Interviewer: The target is the MJ1316 RNA cyclic group end recognition domain-containing protein from unclassified Massilia.

Target sequence: MTPIHEVVNRIVWDVDFGNAEFVIGYYDRVFKRVVRVSFERIRIERGQHFGFDLIGSDGEARMVPYHRVREVIRNGQLVWSRPTPD

Starting minibinder: HLSRRERIVLFYRRFLQKFIERLKARYGELAPGAQRLFDEFEARFDRLVREVQADPQTLELQIQELGGQMFLAFEREFGVDTDEPIKEVANE

The two are predicted to dock like this:
């Protein structure tokens, strides 16, 4: 299984792979379901090694750990996933 | 001077140690069990560092994956939320 960190690195740094519309699905413990967000709302900060920032509509950042990520969708096609926990 | 590999190992060892201290502070009644589980993952971390002779970037990715496995294990075993302790350590 490709590590999620490697996939995110490709989105950011691989010009051909990254030139697409990405949607990230992560498990939200409050809503108890997978929530899908556009990668445009995600910020990868220097020094953050276990998660990314999700920018809300109020402009506030919330950290989402990488282990919460369940799926990566590129131009409407699933390109990465991991099993949903029981 | 520390090599890139050594800097990666030191950084993540310190990060994970700070994490367990924050977790125990937040969920104090779970501290003995939480420390035992952490010790198991620290042993796995040490083994990973010894056995993976790949370039530093590959080692870092494997350490990050091991860390994610540890966070999920804490949540499964103790029903705790690891997100805030991770964030607190990351913001130090």
């Amino acid at each position: 299984m490709t590590p999620i960190h490697e996939v995110v690195n490709r989105i950011v740094w691989d010009v051909d792979f990254g030139n697409a519309e990405f949607v990230i699905g992560y498990y939200d413990r409050v809503f108890k379901r997978v929530v899908r967000v556009s990668f445009e709302r995600i910020r990868i900060e220097r020094g953050q090694h276990f998660g990314f920032d999700l920018i809300g509509s109020d402009g506030e950042a919330r950290m989402v750990p990488y282990h919460r990520v369940r799926e990566v969708i590129r131009n409407g096609q699933l390109v990465w996933s991991r099993p949903t926990p029981d | 001077h520390l090599s890139r590999r050594e800097r990666i190992v030191l950084f993540y060892r310190r990060f994970l140690q700070k994490f367990i201290e924050r977790l125990k502070a937040r969920y104090g009644e779970l501290a003995p069990g939480a420390q035992r589980l952490f010790d198991e993952f620290e042993a796995r971390f040490d083994r990973l560092v010894r056995e993976v002779q790949a370039d530093p970037q590959t080692l870092e990715l494997q350490i990050q994956e091991l860390g994610g496995q540890m966070f999920l294990a804490f949540e499964r075993e103790f029903g705790v939320d690891t997100d805030e302790p991770i964030k607190e350590v990351a913001n130090e």

Designer: All structures and binding effects here are computed and would need checking by experiment.

Interviewer: The starting design has no reliable modelled position on the target, so its residues have no known partners. What's the likely effect of Glu75Gln, in the binder's third helix?

Designer: Likely a loss in binding. The edit removes a negative charge while keeping a similar shape, but the variant's placement is also uncertain, so contacts can't explain the drop.

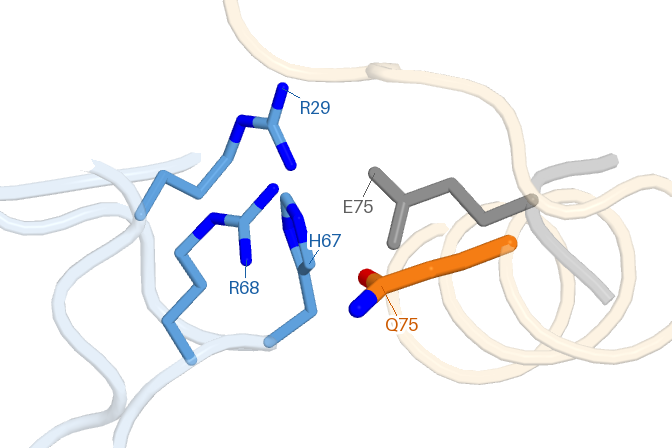
Glu75Gln near target Arg29, His67 and Arg68, with the old side chain gray, the new one orange and target residues blue. In every panel, a dashed line is a polar contact in that particular model; the text follows the consensus of the predictions, so the two can differ.

Interviewer: Choose one label for Phe71Trp, in the same helix: beneficial, detrimental or neutral.

Designer: Detrimental, by prediction. The binder still finds no settled position. Tryptophan's larger ring may be harder to accommodate, though that is a guess.

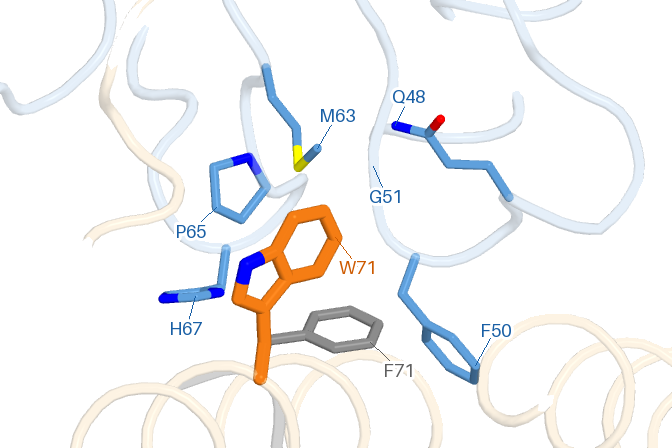
Phe71Trp near target Phe50, Met63, Pro65 and His67, with the old binder laid onto the new pose.

Interviewer: True or false: Phe15Met, in the first helix, would outperform the starting design.

Designer: False, it is expected to underperform. A flexible chain replaces a flat aromatic ring, but there is no dependable model of the complex to show why that matters.

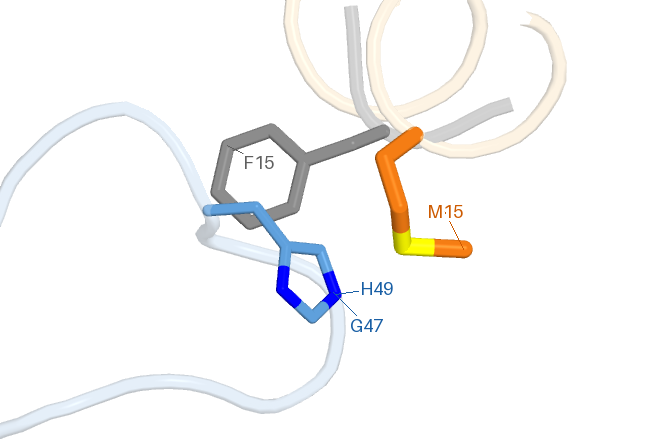
Phe15Met near target Gly47 and His49, with the old binder laid onto the new pose.

Interviewer: Does Asp39Asn, in the second helix, compromise binding?

Designer: No, predicted binding is about the same. Asn39 makes no consistent contact with the target, which may be why losing the charge matters little. The edit isn't kept.

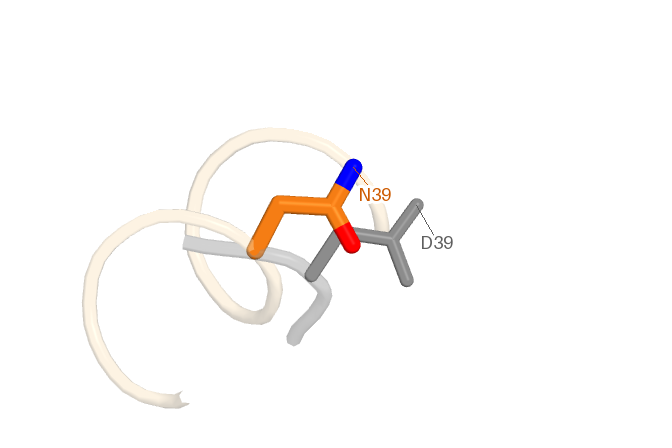
Asp39Asn, with no target residue close enough to be drawn.

Interviewer: Does Glu65Gln, in the third helix, disrupt association with the target?

Designer: Yes, predicted association weakens. The lost charge may matter, but the placement is too uncertain to say. The starting design remains the current lead.

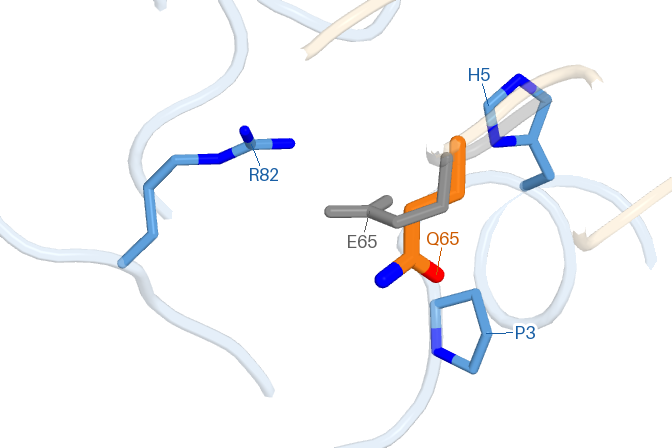
Glu65Gln near target Pro3, His5 and Arg82.

Interviewer: What would you expect from Ala90Glu, in the fourth helix, again with no known partner beforehand?

Designer: Likely a gain in binding. The binder now has a credible pose, with Glu90 hydrogen-bonding to the backbone of target His49 and Phe50. A carboxylate can accept bonds from backbone amides, as alanine's methyl cannot, and probably anchors this target loop. This becomes the current lead.

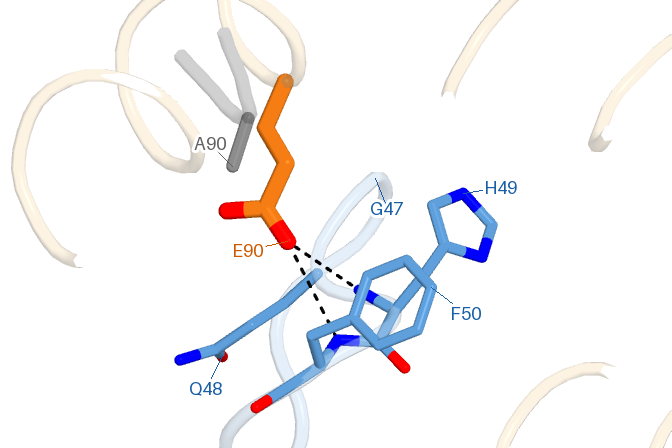
Ala90Glu near target Gly47, Gln48, His49 and Phe50.

Interviewer: Binder Leu61, in the third helix, rests against target His5. Is Leu61Phe beneficial, detrimental or neutral?

Designer: Beneficial, with a large predicted gain, so it is carried forward. The pose shifts, and Phe61 lies against target Met1 and Pro3. Binder Phe11 reaches target Phe50, and Gln57 meets Thr2 and Pro3. Meanwhile, binder Gln64, Glu65 and Phe71 lose their packing on His5, Pro3 and Phe50, respectively. The broad ring probably suits the nonpolar start of the target chain, though the whole rearrangement may contribute.

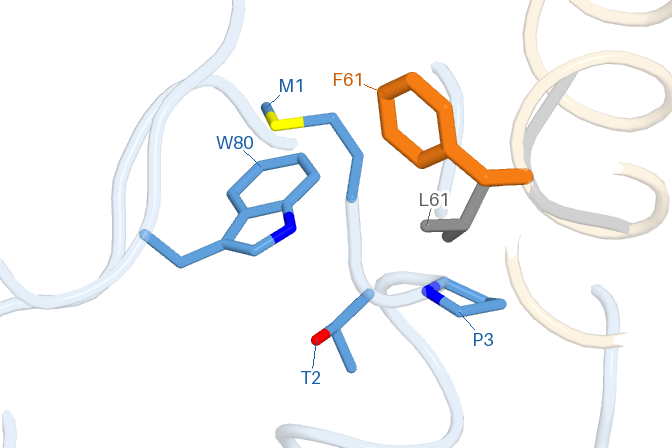
Leu61Phe near target Met1, Thr2, Pro3 and Trp80, with the old binder laid onto the new pose.

Interviewer: Binder Phe15 now touches target Phe50, and Phe61 touches Met1 and Pro3. True or false: Phe15Met+Phe61Tyr would outperform the current lead.

Designer: False, it is predicted to fall far short, and the pose becomes unreliable. Methionine gives up ring-to-ring packing, while tyrosine brings a hydroxyl to a nonpolar contact. Phe15Met was unfavorable in the starting design too, but here the blame can't be divided.

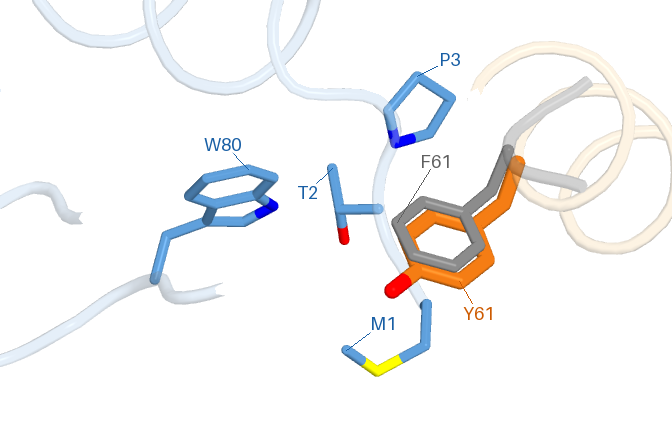
Phe61Tyr near target Met1, Thr2, Pro3 and Trp80, with the variant laid onto the earlier design's pose.

Interviewer: Binder Asp83, in the fourth helix, forms salt bridges with target Arg29 and Arg68 and sits against Pro65. Does Asp83Val compromise binding?

Designer: Yes, severely, according to the prediction, and no clear pose survives. Valine can't pair with arginine, so the likely cause is that this positive patch loses a central partner.

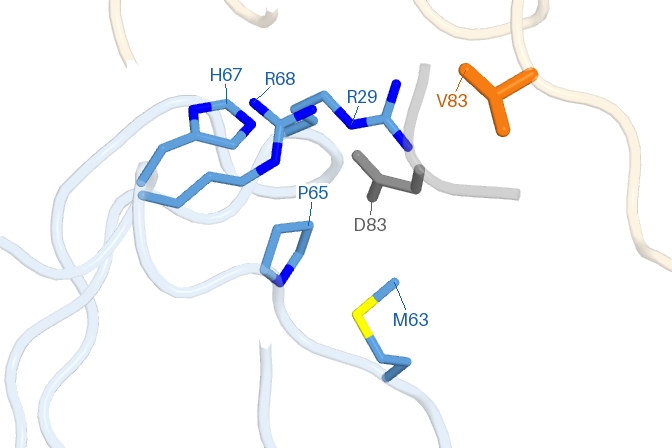
Asp83Val near target Arg29, Pro65, His67 and Arg68, with the variant laid onto the earlier design's pose.

Interviewer: Nearby, binder loop residue Asp81 also forms a salt bridge with target Arg29. Does Asp81Ser disrupt association?

Designer: Yes, modelled association drops sharply, and the binder again has no settled position. Serine is polar but short and uncharged, which suggests that this spot needs the negative charge itself.

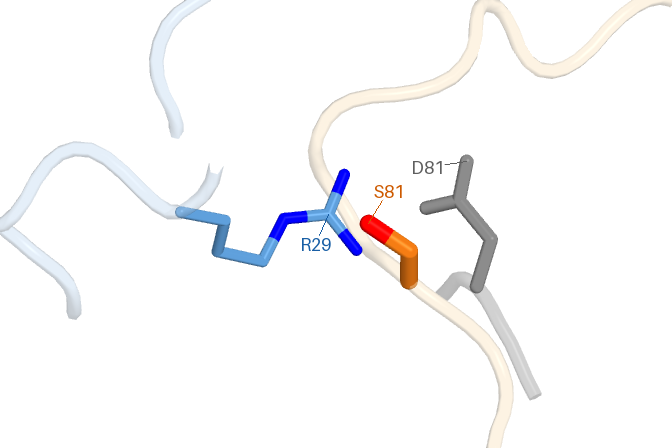
Asp81Ser near target Arg29, with the variant laid onto the earlier design's pose.

Interviewer: Binder Arg36, in the second helix, has no regular target partner, and Thr82, in the fourth, only grazes target Arg68. What's the likely effect of Arg36Gln+Thr82Val?

Designer: Likely a gain in binding, and both edits join the current lead. Gln36 has no regular partner either, and Val82 just brushes target His67 and Arg68. The pose shifts: binder Tyr12 meets target His49, Leu16 meets Phe50 and Phe61 meets His5, while Phe11 leaves Phe50 and Gln57 leaves Thr2 and Pro3. The edited residues' own contacts explain little, and neither can be credited alone.

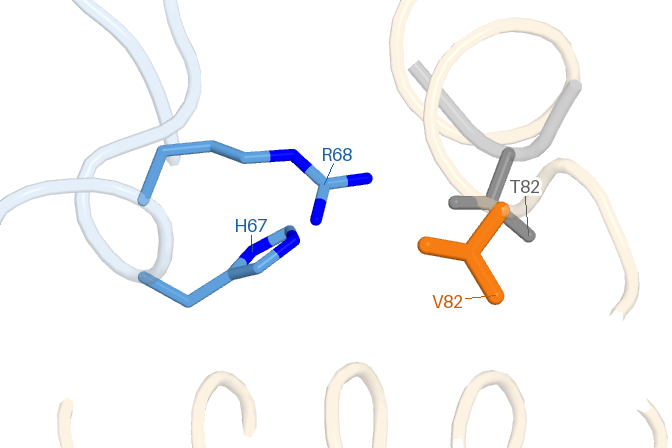
Thr82Val near target His67 and Arg68.

Interviewer: Binder Gly68, in the third helix, makes only glancing contact with target Phe50 and His67. Which label fits Gly68Ile: beneficial, detrimental or neutral?

Designer: Beneficial, as modelled, and it is kept. Ile68 nestles among target His5, Phe50, Tyr66 and His67, probably filling a ring-lined hollow that glycine left empty. Binder Val82 now packs against His67, Asp83 hydrogen-bonds to it, and Glu90 reaches Met63. In exchange, binder Gln64 loses a hydrogen bond to the His49 backbone, and Asp81 loses its packing against Arg29.

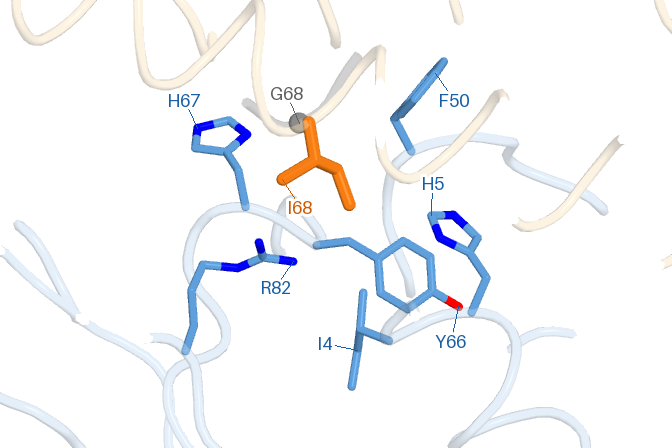
Gly68Ile near target His5, Phe50, Tyr66 and His67.

Interviewer: Binder Ile86, in the fourth helix, lightly touches target Phe50, Met63 and His67. True or false: Ile86Val would outperform the current lead.

Designer: False, the two are predicted to roughly tie. Val86 settles against target His67, and binder Lys87 picks up Pro65. Either branched side chain seems adequate for this modest role, and the current lead keeps isoleucine.

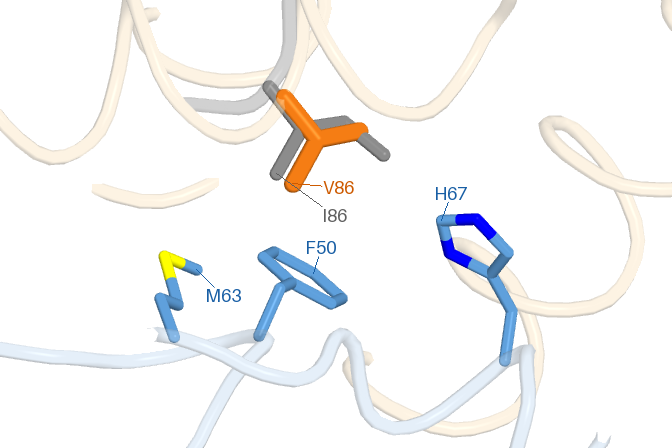
Ile86Val near target Phe50, Met63 and His67.

Interviewer: Binder Phe61 now lies across target Pro3, His5, Glu6 and Asn9. Does Phe61Arg compromise binding?

Designer: Yes, predicted binding falls. Arg61 still touches His5 and Glu6, and even forms a salt bridge with Glu6, but it gives up Pro3 and Asn9. Binder Glu65 also loses Pro3, and Ile68 loses Tyr66. An exposed charge pair apparently doesn't repay the ring's broader coverage.

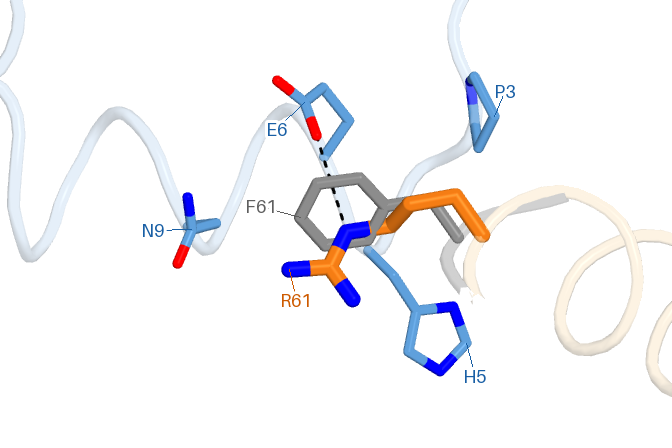
Phe61Arg near target Pro3, His5, Glu6 and Asn9.

Interviewer: Binder Gln64, in the third helix, leans on target His5. Does Gln64Leu disrupt association?

Designer: Yes, the predicted loss is large. Leu64 keeps His5 and adds Phe50, while binder Ile86 gains Phe50 and Arg76 gains Pro85. However, binder Ile68 comes off Phe50, and Leu72 and Val82 come off His67. The branched leucine may crowd Phe50 and unsettle better packing at the center.

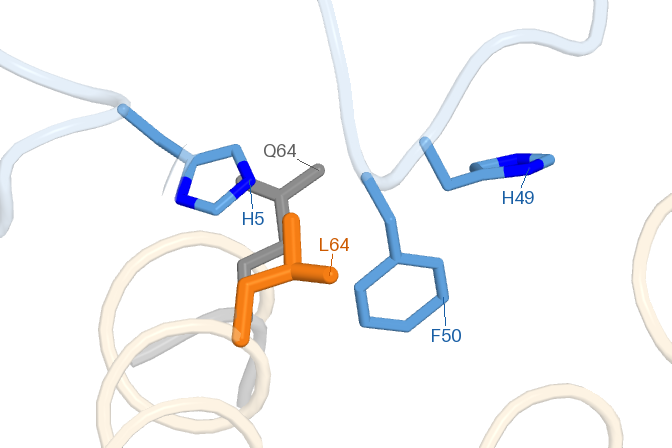
Gln64Leu near target His5, His49 and Phe50.

Interviewer: Binder Phe71 presses against target Phe50 and His67, which Ile86 grazes along with Met63. What's the likely effect of Phe71Glu+Ile86Val?

Designer: Likely a large loss in binding, with no trustworthy pose left. Ile86Val alone was about neutral in this same lead, so Phe71Glu is the probable cause. It replaces a ring in an aromatic cluster with a charge that is costly to bury.

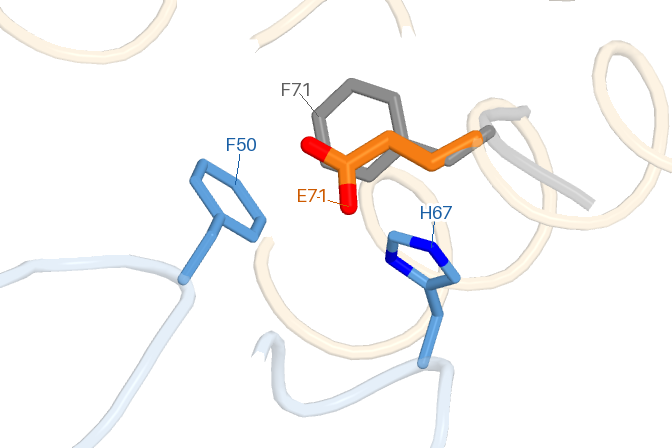
Phe71Glu near target Phe50 and His67, with the variant laid onto the earlier design's pose.

Interviewer: Which design comes out best overall?

Designer: The one carrying Arg36Gln+Leu61Phe+Gly68Ile+Thr82Val+Ala90Glu. It is predicted to bind far better than the start, with a confidently modelled interface.

Final sequence: HLSRRERIVLFYRRFLQKFIERLKARYGELAPGAQQLFDEFEARFDRLVREVQADPQTLEFQIQELGIQMFLAFEREFGVDVDEPIKEVENE

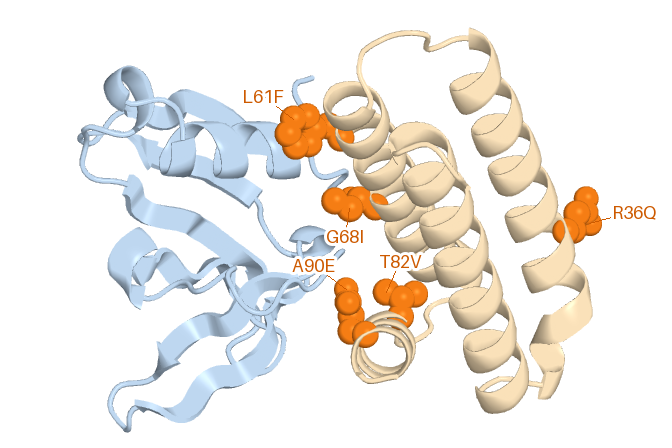
The whole final complex, with the target pale blue, the binder pale orange and side chains that differ from the start as orange spheres.

Interviewer: What does this target want from a binder?

Designer: The predictions favor a nonpolar center around target Phe50 and His67. Binder Ile68 and Phe71 touch both, Tyr12, Phe15 and Leu16 cover Phe50, and Leu72 and Val82 flank His67. Beside that center, they favor phenylalanine at binder position 61, spread over target Pro3, His5, Glu6 and Asn9, and glutamine at 64, against His5.

Around the edge, they favor acidic side chains. Binder Asp81 pairs with target Arg29, Asp83 with Arg29 and Arg68, and Glu90 holds the backbone of His49 and Phe50. In the final model, binder Glu65 and Glu75 pair with target Arg82 and Arg68, respectively, which may explain the early losses with glutamine.

The predictions argue against neutralizing those acids, replacing the phenylalanines at 15, 61 or 71, or putting leucine at 64. Positions 39 and 86 appear to tolerate conservative edits. A new salt bridge or hydrophobic contact seems worthwhile only when the surrounding packing survives it.